The target is a DUF4333 domain-containing protein from a Thermoleophilaceae bacterium.

Target sequence: MTDHKKLRASGMAAALALALGLAACGGEKTDVSKPVEELNTSLKATGVTLDCPKEVDGGAGTDFECTFKGPGGDQKTTLTIKKQGDDLTVDGKDQKQFQTALEKSLGE

Starting minibinder sequence: MKLKVKKIKSKKKKKESIILIVYNKGEPERRIPIDVLRMKNGNFLLIFPGPHIQVFDKNLEPLNYAPGSLRMSKEVIELLKEVLKEIKEEEENQ

This is the structural model for those sequences.
Amino acid sequence: MTDHKKLRASGMAAALALALGLAACGGEKTDVSKPVEELNTSLKATGVTLDCPKEVDGGAGTDFECTFKGPGGDQKTTLTIKKQGDDLTVDGKDQKQFQTALEKSLGE
Amino acid sequence: MKLKVKKIKSKKKKKESIILIVYNKGEPERRIPIDVLRMKNGNFLLIFPGPHIQVFDKNLEPLNYAPGSLRMSKEVIELLKEVLKEIKEEEENQ
């Protein structure tokens, strides 16, 4: 019967997370589909595609997870939203991790 | 503006590192490390900081090149072709 006590504690933690989410409701949403499409244009000749969410909850500096899909299998990588004036771009959060994930997905 | 490329040989198989150096009035202003991977089909995969990606085919023609991008000028593309030609020739002579 210990599961019922753990469920109650989980419910209290969930309530705190919802309150924090409501406090961020004025939060920014960013459509990252265009900079991701530009990356995919560059990747076209490799046979790898980068699968990302279309919209990210957050603005500049927000991280989001994507997946390289290629002949070497799926590989996760993290991108970060960057804004330079009116220009929206996405960068790899970790250059080495991005490169390693891409190389593994190539199957080379 | 003057551009130079310095090649740095990697210990890892089939990987090369190059540095694109941007000079302003004779002084090095910016160093841009670029990793080069030779793919099995003979193409060159170039990975720039950011990261950004450009593929050159085995005949040194850029594939899916978008010259409207402010990140890579035609001058940079031609300089990279020269460096890739050197890498290709060194590989063929080994």

Every structure and every shift in binding described here came from computation, and none was measured.

## Variant 1: I47→F + I53→V + L79→A

In the starting binder, I47 rested against the target's Q99, while I53, on the next strand, met the target's S42 and L43. The binder's helix residue L79 made no lasting contact. With these changes installed, the design was predicted to be a superior binder, and it became the best design so far.

F47 kept the target's Q99 and also reached L102 and E103. V53 still met S42 and L43, though without the old backbone hydrogen bond to S42, and binder L45 settled against target T46. The ring's broader coverage of the target helix may have helped, but no change was tested alone.

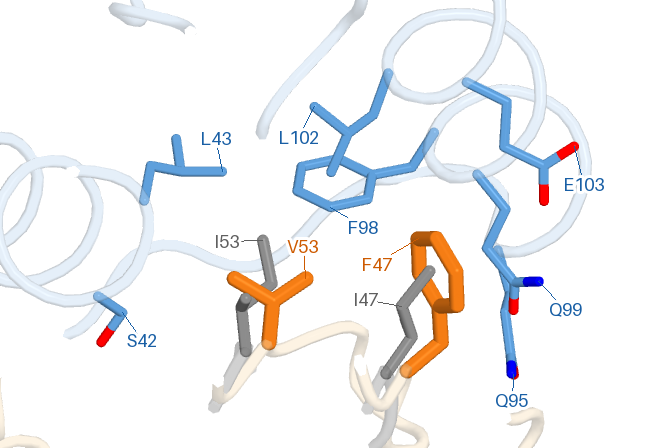
I53→V and I47→F, with old side chains in gray, new ones in orange, and target residues including S42, L43, Q99 and L102 in blue. In every panel, a dashed line is a polar contact in that particular model; some don't hold up in repeat predictions, and the text doesn't count them.

## Variant 2: M39→L + L45→F + R71→M

The binder's strand residues M39 and L45 both leaned on target T46, and its loop residue R71 had no regular partner. Honestly, this mutant looked like a big step backward in the prediction.

Binder L39 turned to target E108, while F45 touched the target's T46, L102 and L106. Elsewhere, contacts with target S42 and K44 loosened. The ring's extra reach did not rescue the variant, and its bulk may have disturbed the fit.

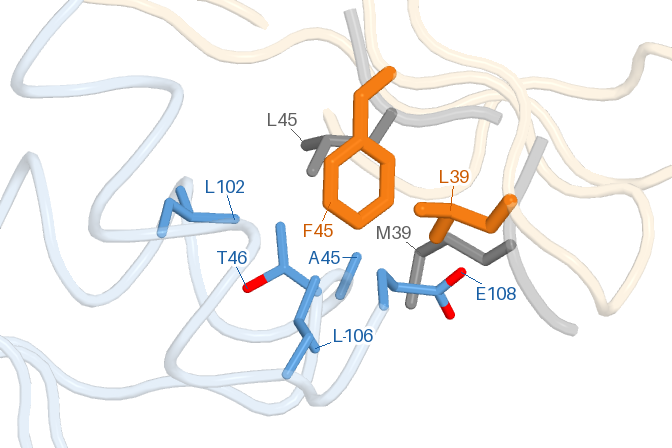
L45→F and M39→L near the target's T46, L102, L106 and E108.

## Variant 3: K15→E + F47→K + P49→Y + N64→Q

Binder K15 formed a salt bridge with target E103, part of the patch F47 covered. Binder P49 grazed target Q95, and N64 lay against the target's T41 and K44. By the model's reckoning, this variant was a weaker binder than the best design so far.

E15 put a negative charge beside target E103. K47 took over the salt bridge but gave up target L102, Y49 found no stable partner, and Q64 kept only target K44. Charge repulsion and the missing ring are both plausible culprits.

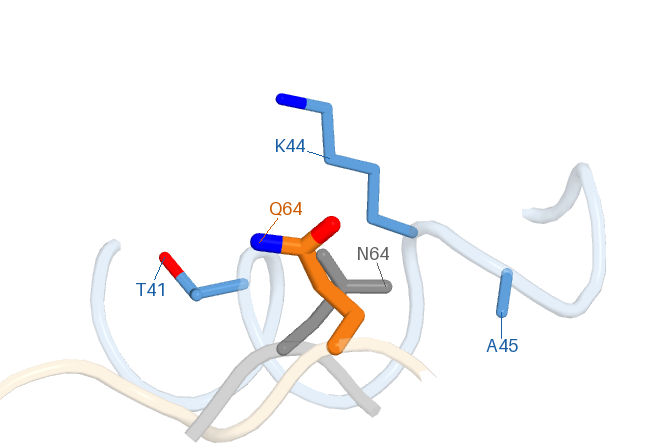
N64→Q beside the target's T41, K44 and A45.

## Variant 4: R38→Q

The binder's strand residue R38 only brushed target E108. The R38→Q variant's predicted affinity sank below that of the best design so far.

Q38 brushed E108 too, but binder L45 lost target T46 and V53 lost target S42. The local contacts explain little. Perhaps arginine's positive charge attracted the acidic end of the target from a distance.

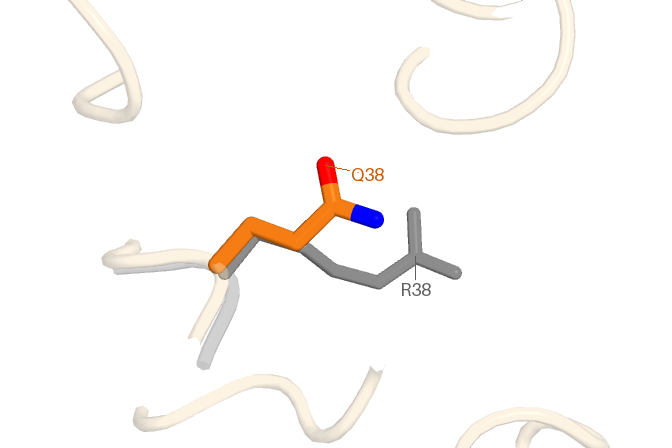
R38→Q, with no target residue close enough to draw.

## Variant 5: L45→E

Binder L45 sat on a strand, against target T46. With L45→E installed, the design was predicted to be a far inferior binder.

E45 still reached T46, but binder M39 lost it, and K40 lost its backbone hydrogen bond to target E108. Binder D35 also ended up near the like-charged target E103. A carboxylate is costly to pull out of water, so it probably suited this spot near the target's L102 and L106 poorly.

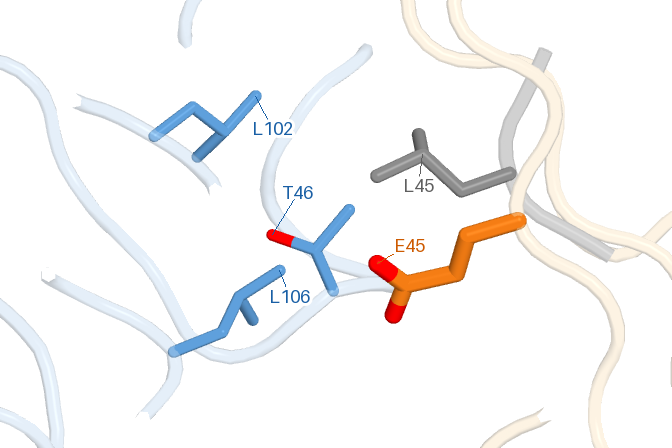
L45→E with the target's T46, L102 and L106.

## Variant 6: M39→L

This time binder M39, which rested on target T46, became leucine with nothing else altered. The mutant looked like a step backward in the model.

L39 touched target E108 instead, and binder L45 also came away from T46. Leucine is similarly greasy but shorter and branched, so methionine's flexible reach may have been what held this patch together.

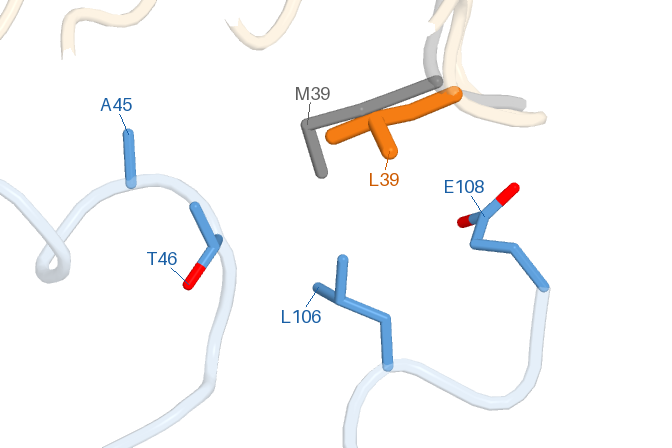
M39→L among the target's A45, T46, L106 and E108.

## Variant 7: M39→K

The same binder methionine, lying against target T46, next became lysine. By the model's reckoning, this variant bound more weakly than the best design so far.

K39 hydrogen-bonded to the backbone of T46 in place of the old packing. Nearby contacts reshuffled, with binder L63 leaving target A45 and N64 leaving target K44. Length alone was apparently not enough, and methionine's nonpolar tip probably mattered too.

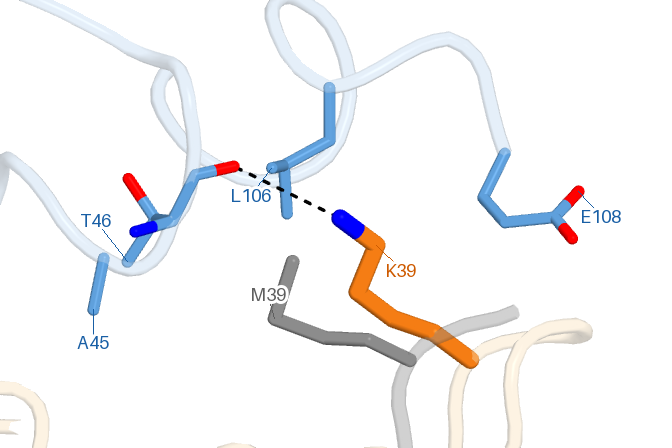
M39→K among the target's A45, T46, L106 and E108.

## Variant 8: R38→K + L45→H + A66→K

Binder R38 skimmed target E108, L45 met target T46, and the loop residue A66 touched target E38. This variant's computed affinity fell far below that of the best design so far.

The binder shifted on the target. H45 stayed by T46, but K38 had no lasting contact, K66 merely grazed target T41, and binder M39 lost T46. A more polar residue at position 45 may again have hurt, although the other changes could share the blame.

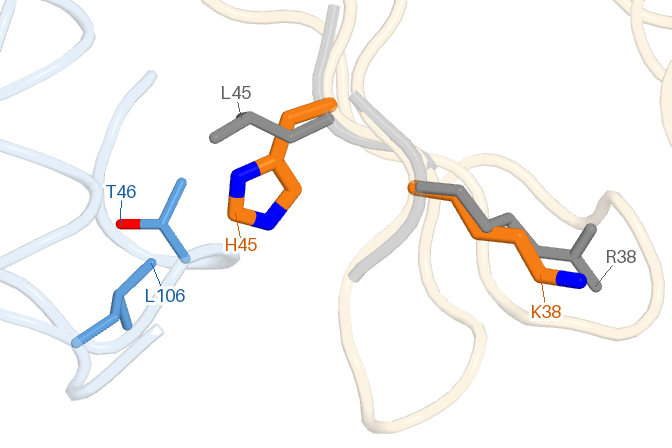
L45→H and R38→K with the target's T46 and L106, the old binder laid onto the new pose.

## Variant 9: N43→I + F47→Y + F48→N

Along one binder strand, N43 had no regular partner, F47 covered the target's Q99, L102 and E103, and F48 brushed target Q95. With these changes in place, the design was expected to be a much poorer binder.

Y47 kept only Q99. I43 skimmed the target's A45 and T46, and N48's backbone hydrogen-bonded to Q95, while binder P51 lost target F98. Giving up the hydrophobic L102 and F98 probably cost more than the new bond returned.

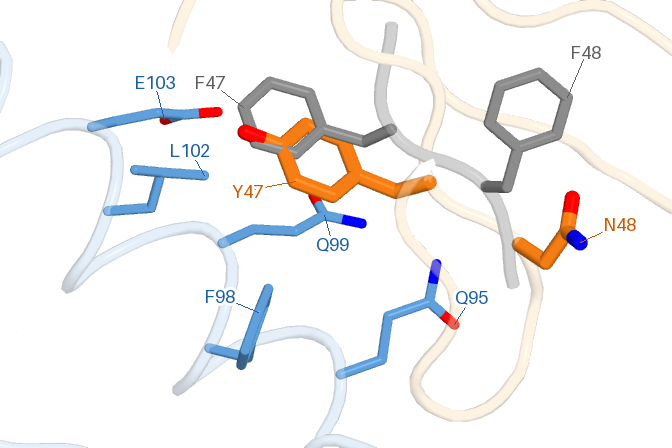
F47→Y and F48→N facing the target's Q95, F98, Q99, L102 and E103.

## Variant 10: K15→I + L45→V + F47→Y

Binder K15 paired with target E103, L45 leaned on target T46, and F47 spanned the target's Q99, L102 and E103. Frankly, the prediction made this mutant look like a long step backward.

I15 could not form the salt bridge, the shorter V45 hardly reached T46, and Y47 held Q99 and L102 but not E103. Several holds seem to have weakened together, so their separate costs are unknown.

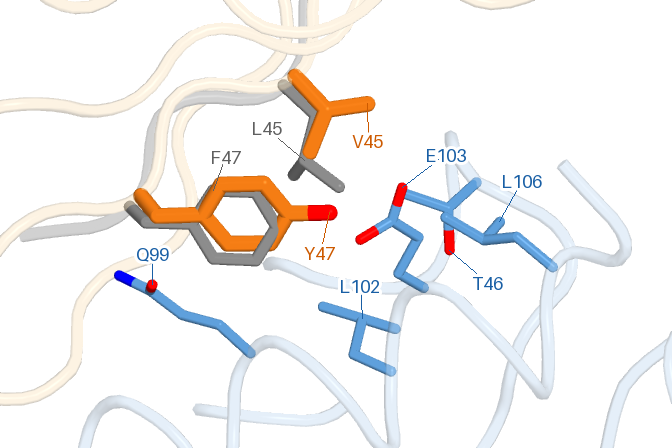
F47→Y and L45→V with the target's T46, Q99, L102, E103 and L106.

## Variant 11: K15→M + P51→G + S69→G + I77→V

Binder K15 supplied the salt bridge to target E103. In the binder's loops, P51 nestled against the target's G92, Q95 and F98, and S69 touched target E38; its helix residue I77 had no consistent contact. By the model's reckoning, this variant bound about as well as the best design so far, and it was not kept.

M15 only grazed the target's Q99 and E103, and neither G69 nor V77 held the target. G51 gained a backbone hydrogen bond to Q95, which may have offset the losses.

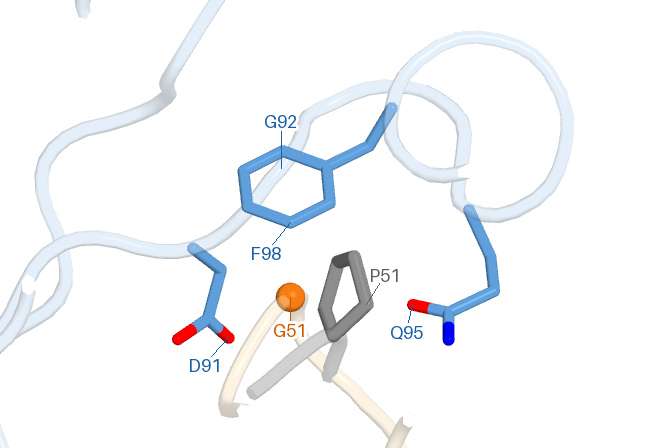
P51→G near the target's D91, G92, Q95 and F98.

## Variant 12: E27→S + M39→T + P51→A + N64→G

Binder E27 had no stable partner, whereas M39 met target T46, P51 the target's G92, Q95 and F98, and N64 the target's T41 and K44. This variant's modelled affinity dropped below that of the best design so far.

S27 stayed uninvolved, T39 turned to target E108, A51 lay against the target's V90, D91 and F98, and G64 bonded backbone to backbone with target S42. Binder L45, V53 and V55 lost target T46, S42 and A45 respectively, so a looser grip on that helix is a likely cause.

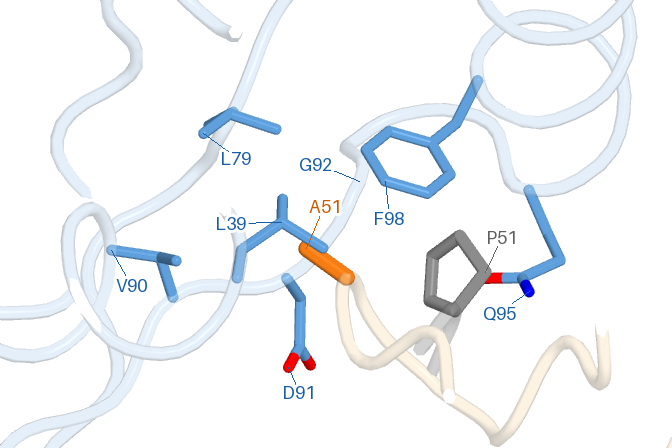
P51→A with target residues including V90, D91 and F98.

## Variant 13: M39→N + N41→S + G50→H

Binder M39 rested on target T46, its loop residue N41 made no lasting contact, and G50 shared a backbone hydrogen bond with target G92. With these changes installed, the design was predicted to be an inferior binder.

N39 made only glancing contacts, S41 remained free, and H50's backbone hydrogen-bonded to target K82. Packing against the target's S42, K44 and A45 also slipped. Losing methionine could explain the decline, leaving histidine's effect unclear.

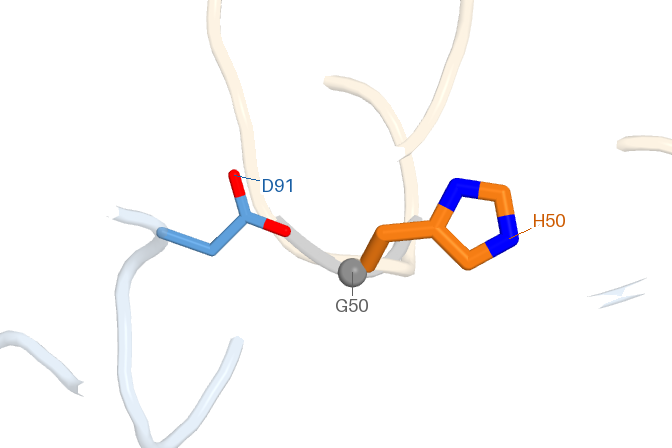
G50→H near the target's D91, the old binder laid onto the new pose.

## Variant 14: K15→R + K40→M + V55→R + L63→M

Binder K15 paired with target E103, the loop residue K40 hydrogen-bonded to the target's G107 and E108, and V55 and L63 both touched target A45. Honestly, this mutant looked like a major setback in the model.

The binder changed position. R15 kept the salt bridge and added a hydrogen bond to target T100, but M40 touched E108 without lysine's bonds. R55 bonded to the backbone of A45, which M63 scarcely reached. Placing a large, charged residue at a small nonpolar contact may have contributed to the shift.

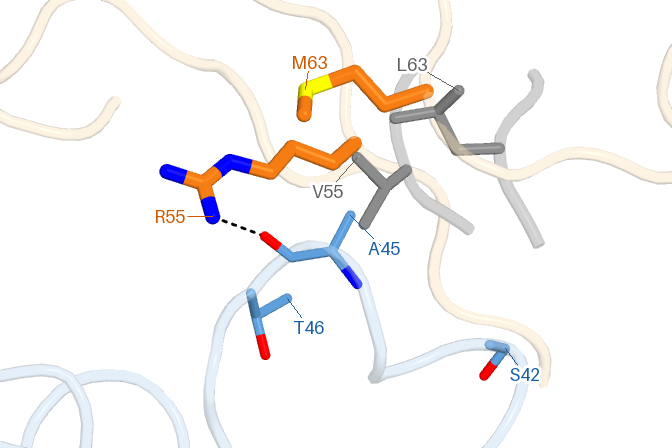
V55→R and L63→M beside the target's S42, A45 and T46.

## Variant 15: P51→A

The binder's loop proline, set against the target's G92, Q95 and F98, was now changed alone. By the model's reckoning, the P51→A variant was a stronger binder, and it became the best design so far.

A51 kept F98 and picked up target D91, although binder D35 lost its hydrogen bond to target Q99. Removing proline's rigid ring probably let the loop settle while leaving a methyl group for F98. In variant 12, the accompanying changes had apparently masked this benefit.

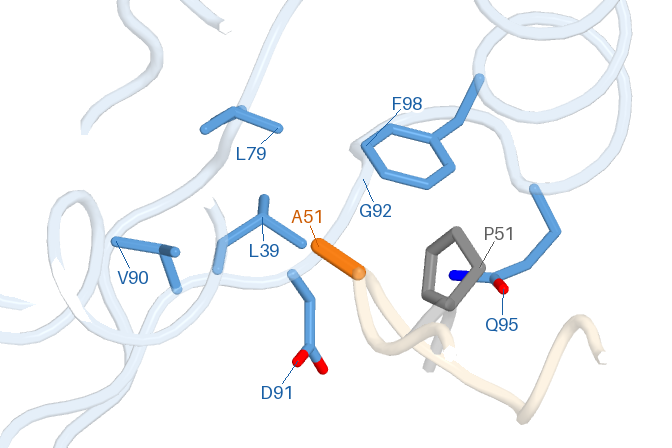
P51→A with target residues including D91, G92, Q95 and F98.

## Variant 16: K14→R + M39→L + G50→H + Y65→G

In the updated binder, the loop residues K14 and Y65 had no regular partners, M39 touched the target's T46 and E108, and G50's backbone hydrogen-bonded to target Q95. This variant's predicted affinity rose above that of the best design so far, and all its changes were carried forward.

R14 formed a salt bridge with E108 and bonded to its backbone. H50 kept the Q95 bond while lying against target D91 and hydrogen-bonding to it. L39 retained only E108, G65 grazed target S42, and binder D35 and A51 gained hydrogen bonds to target Q99 and Q95. Since M39→L alone had hurt earlier, the new polar contacts may have outweighed a cost there.

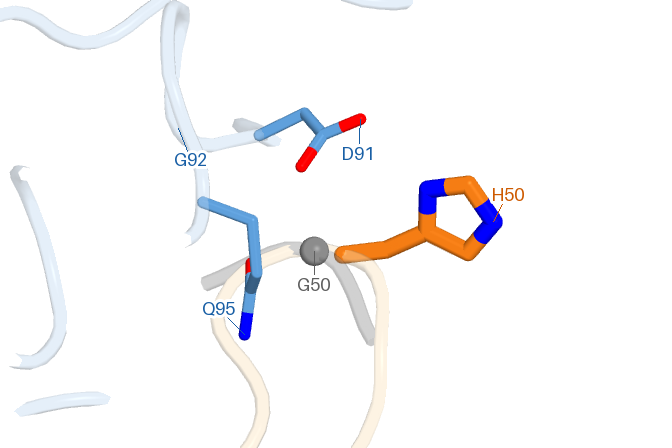
G50→H beside the target's D91, G92 and Q95.

## Variant 17: K40→H + F47→Y + H50→K + A51→N

Binder K40 held target E108, and F47 covered the target's Q99 and L102. Binder H50 and A51 both engaged the target's D91 and Q95, with A51 also touching F98. With these changes installed, the design was predicted to be a far weaker binder, and they were dropped.

H40, Y47 and N51 added hydrogen bonds to the target's E108, E103 and G92 respectively. However, K50 hardly reached D91, and the backbone bonds from binder positions 48, 50 and 51 to Q95 vanished. Unseating that loop probably outweighed the gains.

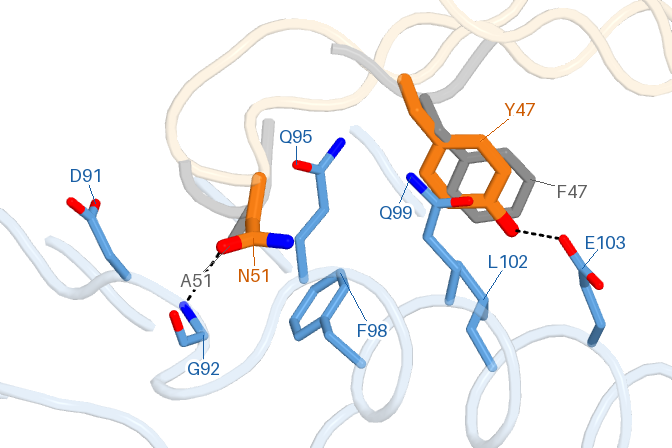
A51→N and F47→Y with target residues including G92, Q95, F98 and E103.

## What this target wants

The best design overall came from variant 16 and was predicted to bind far better than the start. It carried K14→R + M39→L + I47→F + G50→H + P51→A + I53→V + Y65→G + L79→A.

Final sequence: MKLKVKKIKSKKKRKESIILIVYNKGEPERRIPIDVLRLKNGNFLLFFPHAHVQVFDKNLEPLNGAPGSLRMSKEVIEALKEVLKEIKEEEENQ

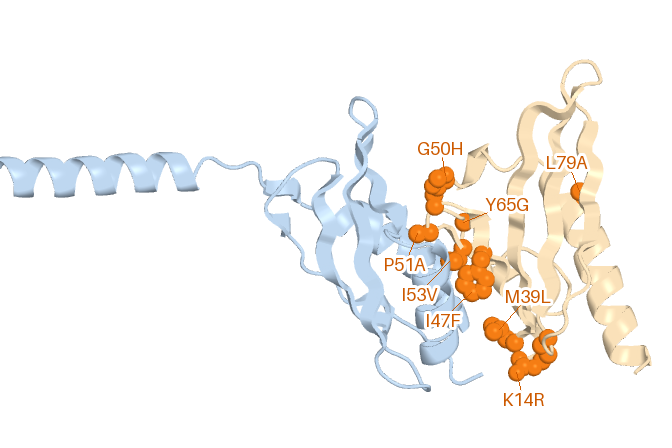
The final complex, with the target in pale blue, the binder in pale orange, and side chains that differ from the start as orange spheres.

The predictions favor nonpolar binder strands laid across the target's helices: L45 on target L102, F47 on Q99 and L102, V53 on S42 and L43, and V55 on A45. Every variant replacing binder L45 fared far worse, as did every one with tyrosine at 47, though only L45→E was tested alone. At binder position 39, methionine beat leucine and lysine in direct comparisons, even though leucine ended up in the final design.

In the binder's loop, they favor a small alanine at 51 against target F98 and, less certainly, histidine at 50 against target D91, with the backbone bonded to target Q95. Around the edge, they favor positive side chains near the target's acids: binder R14, R38 and K40 toward E108, and K15 toward E103.

They argue against charge at binder positions 39 and 45, and against trading a snug existing fit for extra hydrogen bonds elsewhere.